Interviewer: The surface this minibinder covers is mostly loop, with a little helix, and mixes charged side chains with hydrophobic ones. It belongs to a sensory rhodopsin transducer from Hoyosella, and the sequence here may be just one domain of that protein.

The target is: MTNSPIGHRRWAFTAGNIPARGSGPEPEFTSRDELCILNAGSADACAAVTVYFADRDPVGVYRIMVPAARVRHVRINDLIEPEAVPLTVPYAMVVTCGAPIVVQVRRLDTRQSALALTVDSGMPG

The starting binder, 70 residues long, is: MTAEEFARLGAEEKKEAFRLIAEYHSPQIRELLEAAGGDDDLFVREVEERYSMHQLFLMFQVVERRLREQ

The two are predicted to dock like this:
Amino acid sequence: MTNSPIGHRRWAFTAGNIPARGSGPEPEFTSRDELCILNAGSADACAAVTVYFADRDPVGVYRIMVPAARVRHVRINDLIEPEAVPLTVPYAMVVTCGAPIVVQVRRLDTRQSALALTVDSGMPG
Amino acid sequence: MTAEEFARLGAEEKKEAFRLIAEYHSPQIRELLEAAGGDDDLFVREVEERYSMHQLFLMFQVVERRLREQ
């Protein structure tokens, strides 16, 4: 009856910053921040993202559906409703969901031929 | 419009497309338009410094949809 899947209902990520320039053709070689979400539960989940900035009001809510027993990877670069997230601007995200999810953020920086990749496991709340 | 057509926009077409994004979709880009004070070349430059062509294309698709719904 109460088989809680792995994860948390709230996550924060404070190190967002989409690099402006990439090498090679889009989208494979485009610098990116990616939101990676696991729904290990038995029901579909809708994650809600609010983006915070240093010098303007937060923007949101961006809605991301993740089917039961699935993972989704979503480029933050591609979130444009209600607004796009500008490149080269520091931002933070709060991700909330009605069900437990596991969330990580991945950054690929293709501004140089020695590519940089990082993964941020976030802070569950 | 297709992504390829959008990527090939000339300078004047680009100014018009970005103005429409400012008017119908993006408060952030509207702020850039206002700050440019009628200098369209500055406006376009500031937009392109902050957003990829792919993001601008996606935003322009939203504008096209909203205009059709009027």

How do they meet?

Designer: Mainly along the target's stretch from N77 to L87, which holds the acidic D78, E81 and E83 and the nonpolar I80, A84 and P86. The target's F53, R56 and V59 lie nearby. All the structures and outcomes I describe are computed predictions rather than measurements, and real binding may differ.

Interviewer: Each step mutates the working design, meaning the best binder so far, and is compared with it. What comes of Y51F, in a binder loop?

Designer: It ranks about the same, so the tyrosine stays. Either ring rests against the target's A84 and P86, which suggests that the hydroxyl adds little. Elsewhere, the binder's Q28 loses its packing against the target's E83.

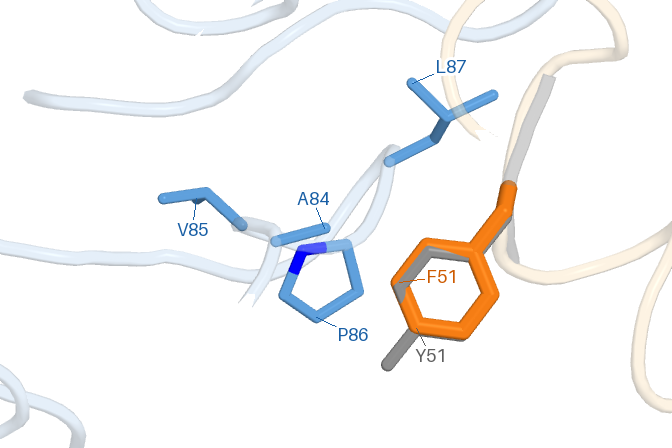
Y51F is shown with the old side chain in gray, the new one in orange, and the target's A84, V85, P86 and L87 in blue. Dashes in these pictures mark polar contacts in a single prediction; the text counts only contacts that most of the models share.

Interviewer: What about Q28W, in the binder's third helix?

Designer: That ranks better and enters the working design. The glutamine lies against the target's R56, E83 and P86, hydrogen bonding to E83 and the backbone of A84. Tryptophan gives up the A84 bond but keeps that packing, has a backbone hydrogen bond with E83, and also reaches the target's F53 and V59. Covering this hydrophobic surface with a broad ring probably outweighs the losses, which include the packing of the binder's P27 against E83.

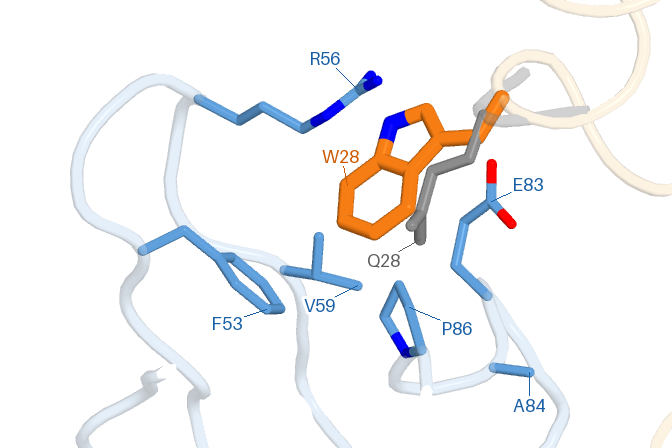
Q28W is shown among the target's F53, R56, V59, E83, A84 and P86.

Interviewer: Back in the loop, how does Y51L fare?

Designer: It ranks far worse. Where tyrosine sits against the target's A84 and P86, leucine only grazes the stretch from A84 to L87. The binder's Q55 gains contact with the target's N77, but its S26 loses a hydrogen bond to the target's E83, and its W28 leaves the target's F53 and R56. A flat ring may seat the whole interface in a way that a shorter, branched side chain cannot.

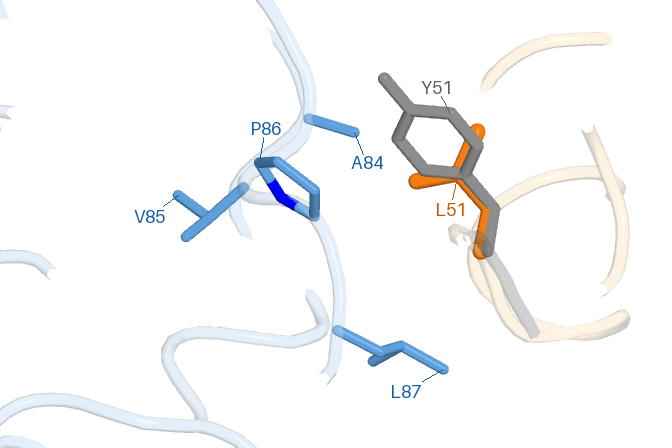
Y51L appears beside the target's A84, V85, P86 and L87.

Interviewer: And H54F, in the fifth helix?

Designer: The ranking is essentially unchanged, and histidine is kept. Both side chains merely brush the target's R75 and D78, so a more hydrophobic ring seems to find little to bury.

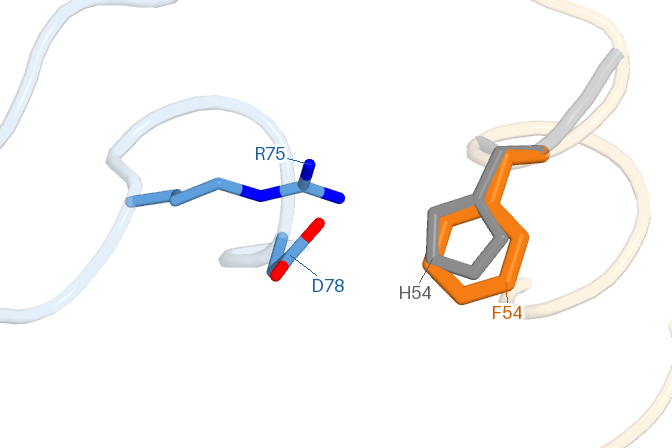
H54F is drawn with the target's R75 and D78.

Interviewer: What does S26D do, in the loop before the third helix?

Designer: It is inferior by the score. Serine hydrogen bonds to the target's E83, whereas aspartate puts a negative charge beside that glutamate. It does bond to the backbone of the target's A84, and the binder's P27 regains contact with E83. However, the binder's W28 loses its contacts with the target's V59 and E83. Repulsion plausibly unsettles this corner.

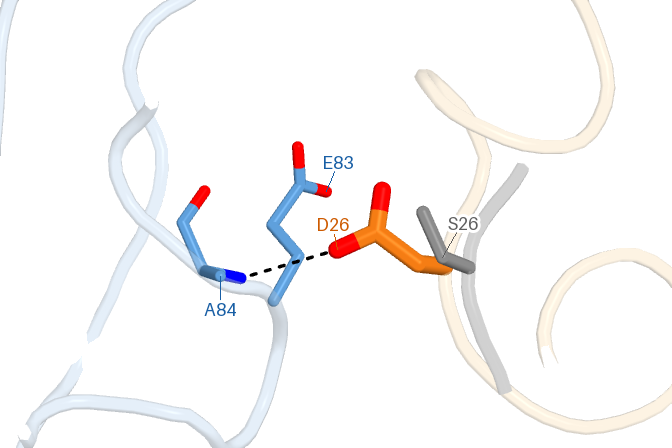
S26D is shown near the target's E83 and A84.

Interviewer: How does L58F, in the fifth helix, compare?

Designer: It ranks worse. Leucine touches the target's D78 and I80, while phenylalanine keeps only I80. The binder's H54 gains hydrogen bonds to the target's R75 and D78, so the contacts alone give no clear reason for the decline.

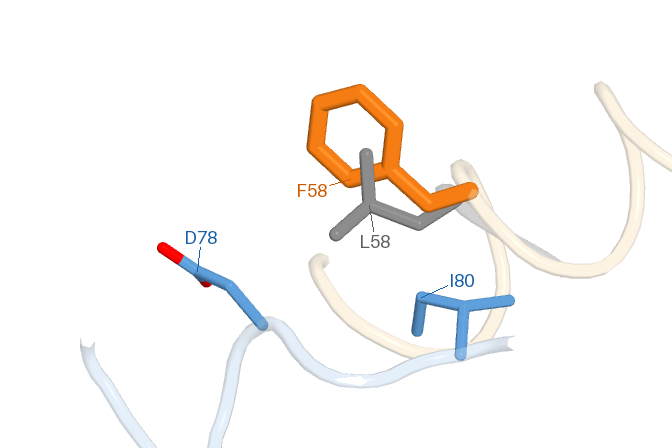
L58F is pictured with the target's D78 and I80.

Interviewer: And L58R, at the same position?

Designer: That comes out about level, so leucine remains. Arginine keeps the contact with the target's I80 and adds a salt bridge to D78 and a hydrogen bond to its backbone. The binder's H54 also bonds to D78. The charges match, but the cost of taking these polar groups out of water may cancel the benefit.

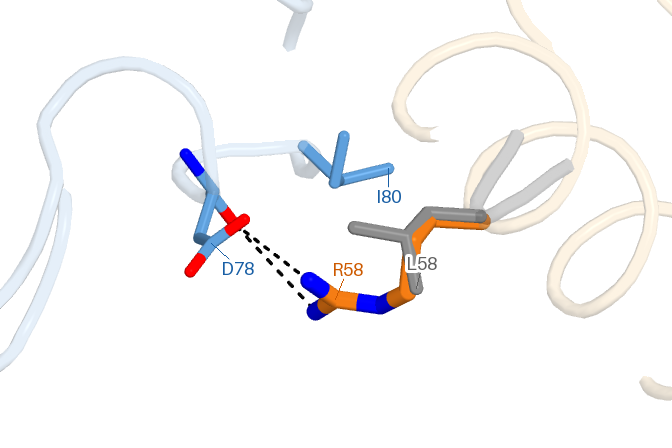
L58R appears alongside the target's D78 and I80.

Interviewer: One residue along, what happens with M59F?

Designer: By the score it is far inferior. Both side chains lie against the target's I80 and A84, so the contacts don't explain it. One possibility is that flexible methionine fits a space that accommodates a rigid ring poorly.

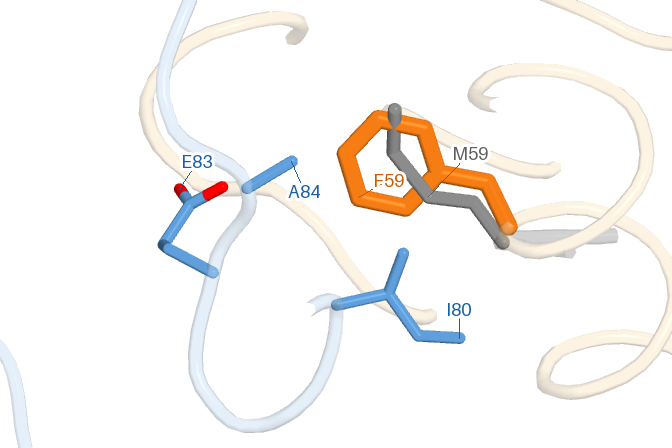
M59F is shown with the target's I80, E83 and A84.

Interviewer: Further along that helix, what about V62K?

Designer: It ranks much the same and is not carried forward. Valine touches the target's E81, while lysine leans on I80 instead, and the binder's R65 loses its salt bridge to E81. The added positive charge forms no salt bridge of its own, despite the acid nearby.

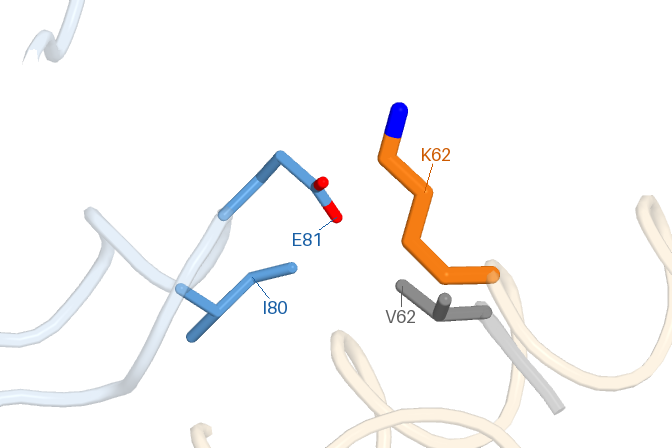
V62K is drawn next to the target's I80 and E81.

Interviewer: How does Q55W, also in the fifth helix, turn out?

Designer: It ranks far worse. Glutamine hydrogen bonds to the target's backbone at N77 and V85, a job that suits an amide able to both donate and accept. The tryptophan variant cannot be placed with confidence, so its contacts are unknown. I infer that the bulky ring cannot reproduce that polar fit.

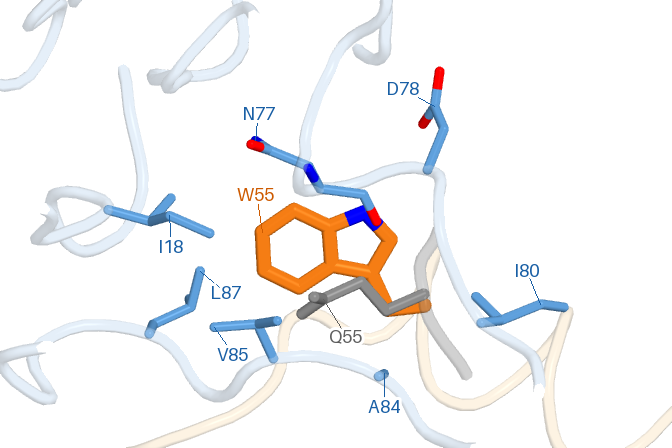
Q55W is shown amid target residues including N77, D78, I80 and V85.

Interviewer: Returning to the binder's serine, what does S26R give?

Designer: A design that ranks worse. Arginine trades serine's hydrogen bond to the target's E83 for a salt bridge with E81 and a bond to the backbone of I80. Meanwhile, the binder's H25 and R65 lose their contacts with E81, so arginine may be competing for a partner already in use. Since aspartate also ranks worse, a small, neutral side chain seems to suit this position.

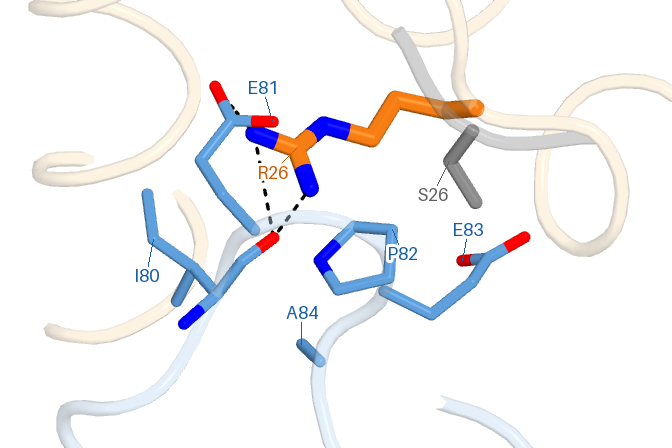
S26R appears with the target's stretch from I80 to A84.

Interviewer: And E31F, in the third helix?

Designer: The score puts it below the working design. Glutamate forms a salt bridge with the target's R56, while phenylalanine finds no lasting contact with the target. The mutation appears to exchange a charge pair for a hydrophobic ring with nothing to cover.

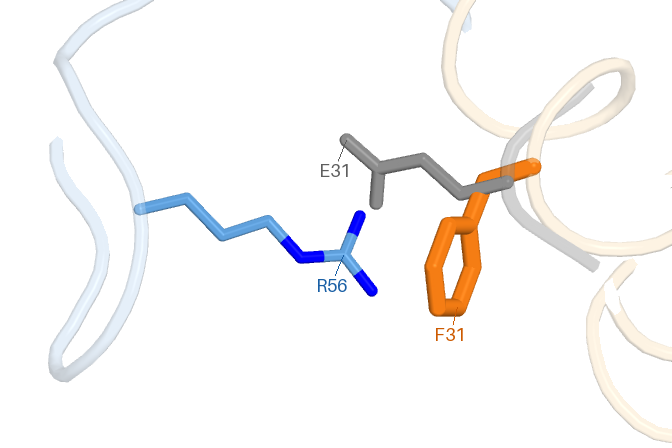
E31F is pictured with the target's R56.

Interviewer: What is the outcome of Y51P?

Designer: It is far inferior by the score. The ring that rests on the target's A84 and P86 is gone, and the prediction offers no reliable arrangement for the proline variant. Proline also restricts the backbone and might distort the binder's loop, though that is conjecture.

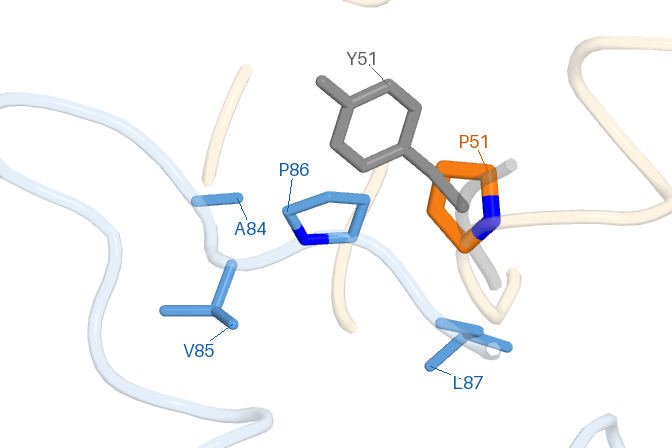
Y51P is drawn with the target's A84, V85, P86 and L87.

Interviewer: What about P27K, early in the third helix?

Designer: This ranks better, and the working design now carries it along with Q28W. Proline hardly reaches the target's E83, whereas lysine makes a backbone hydrogen bond with it. Proline lacks a backbone NH, so the gain may come from supplying one, more than from lysine's charge. The binder's E31 loses its salt bridge to the target's R56, which suggests that this pair is dispensable and that its loss may not fully explain E31F.

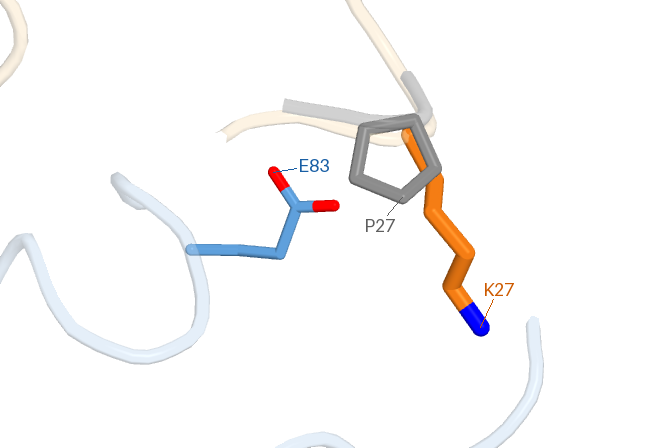
P27K is shown beside the target's E83.

Interviewer: How does R50K fare, in the fourth helix?

Designer: There is no real change in rank, and arginine stays. Either residue hydrogen bonds through its backbone to the backbone of the target's L87. That contact doesn't use the side chain, which probably explains the tolerance.

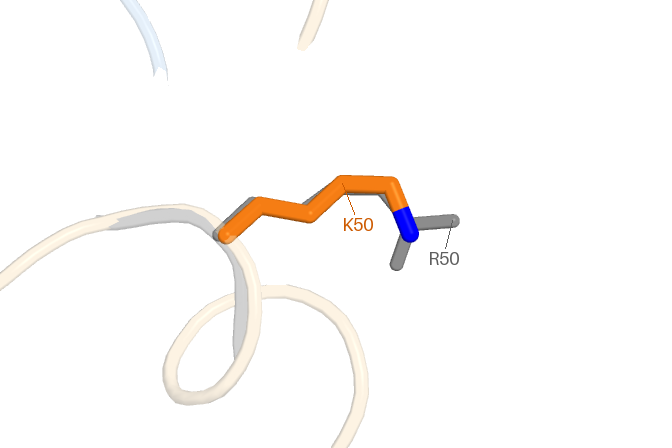
R50K is shown with no target residue close enough to be drawn.

Interviewer: What does L58F do on the present working design?

Designer: Here it ranks about the same, and it is not adopted. As before, phenylalanine keeps leucine's contact with the target's I80 and loses D78. The same mutation ranks worse before P27K is in place, so an outcome can apparently depend on the rest of the sequence, or on variation between predictions.

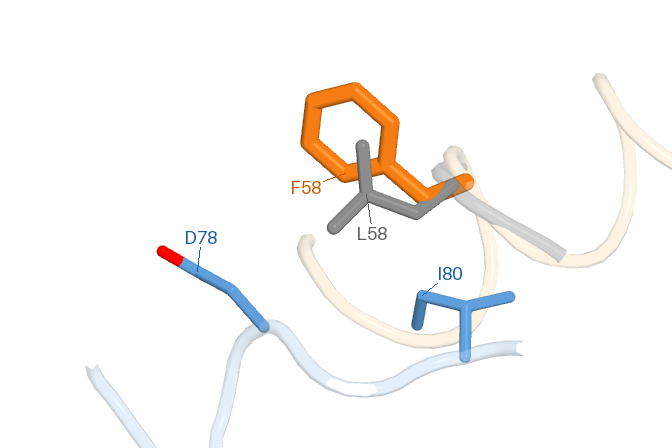
L58F appears with the target's D78 and I80.

Interviewer: And L58N?

Designer: It roughly ties with the working design, which keeps its leucine. Asparagine also touches the target's I80 and lets go of D78. That a small polar residue does about as well suggests that leucine's packing against D78 contributes little.

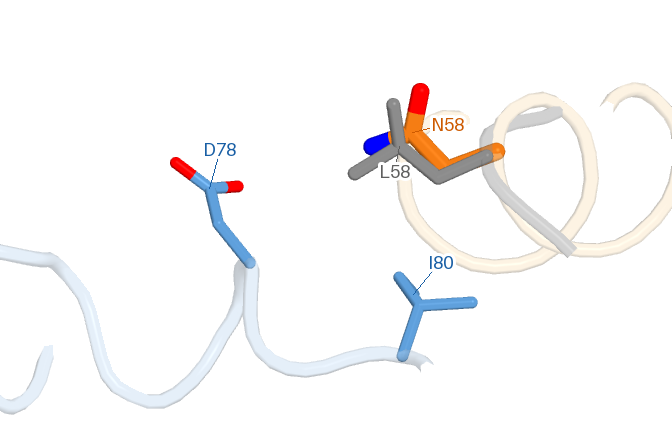
L58N is drawn beside the target's D78 and I80.

Interviewer: What happens with Y51K?

Designer: It ranks far worse. Lysine touches the target's A84 and hydrogen bonds to its backbone, but loses tyrosine's contact with P86. The binder's E31 regains its salt bridge with the target's R56, without making up the difference. Of the replacements tried here, only phenylalanine holds level, which points to the value of an aromatic face against the target's proline.

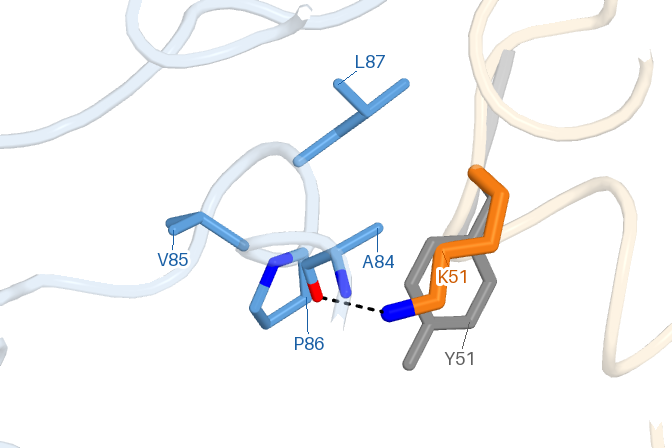
Y51K is pictured with the target's A84, V85, P86 and L87.

Interviewer: Which design is best overall?

Designer: The one carrying Q28W and P27K. It ranks far better than the starting binder, and its interface is predicted with confidence.

Its sequence is: MTAEEFARLGAEEKKEAFRLIAEYHSKWIRELLEAAGGDDDLFVREVEERYSMHQLFLMFQVVERRLREQ

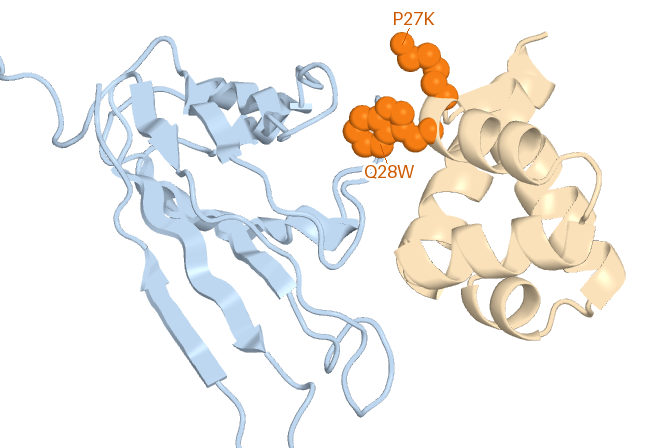
The whole final complex is shown with the target in pale blue, the binder in pale orange, and the side chains changed by P27K and Q28W as orange spheres.

Interviewer: So what does this target want from a binder?

Designer: The predictions favor aromatic rings around the target's P86: tryptophan at binder position 28, extending to the target's F53 and V59, and tyrosine or phenylalanine at binder position 51, also covering the target's A84. They favor glutamine at binder position 55 to bond with the target's backbone, and methionine at 59 against the target's I80 and A84. Near the target's E83, they prefer a small neutral serine at binder position 26 and lysine over proline at 27, probably for its backbone NH.

In the final model, the binder's H25, V62, R65 and R66 surround the target's E81, the arginines forming salt bridges, though no step isolates their worth. Binder positions 50, 54 and 62 tolerate the mutations tried, as 58 mostly does, with no gain.

The changes to avoid, by these predictions, are removing the binder's aromatic ring at 51, putting a bulky ring at 55 or 59, introducing either charge at 26, and placing phenylalanine at 31. A new salt bridge is not enough in itself. The modelled gains come with wider hydrophobic coverage and backbone hydrogen bonding, while the central contacts stay in place.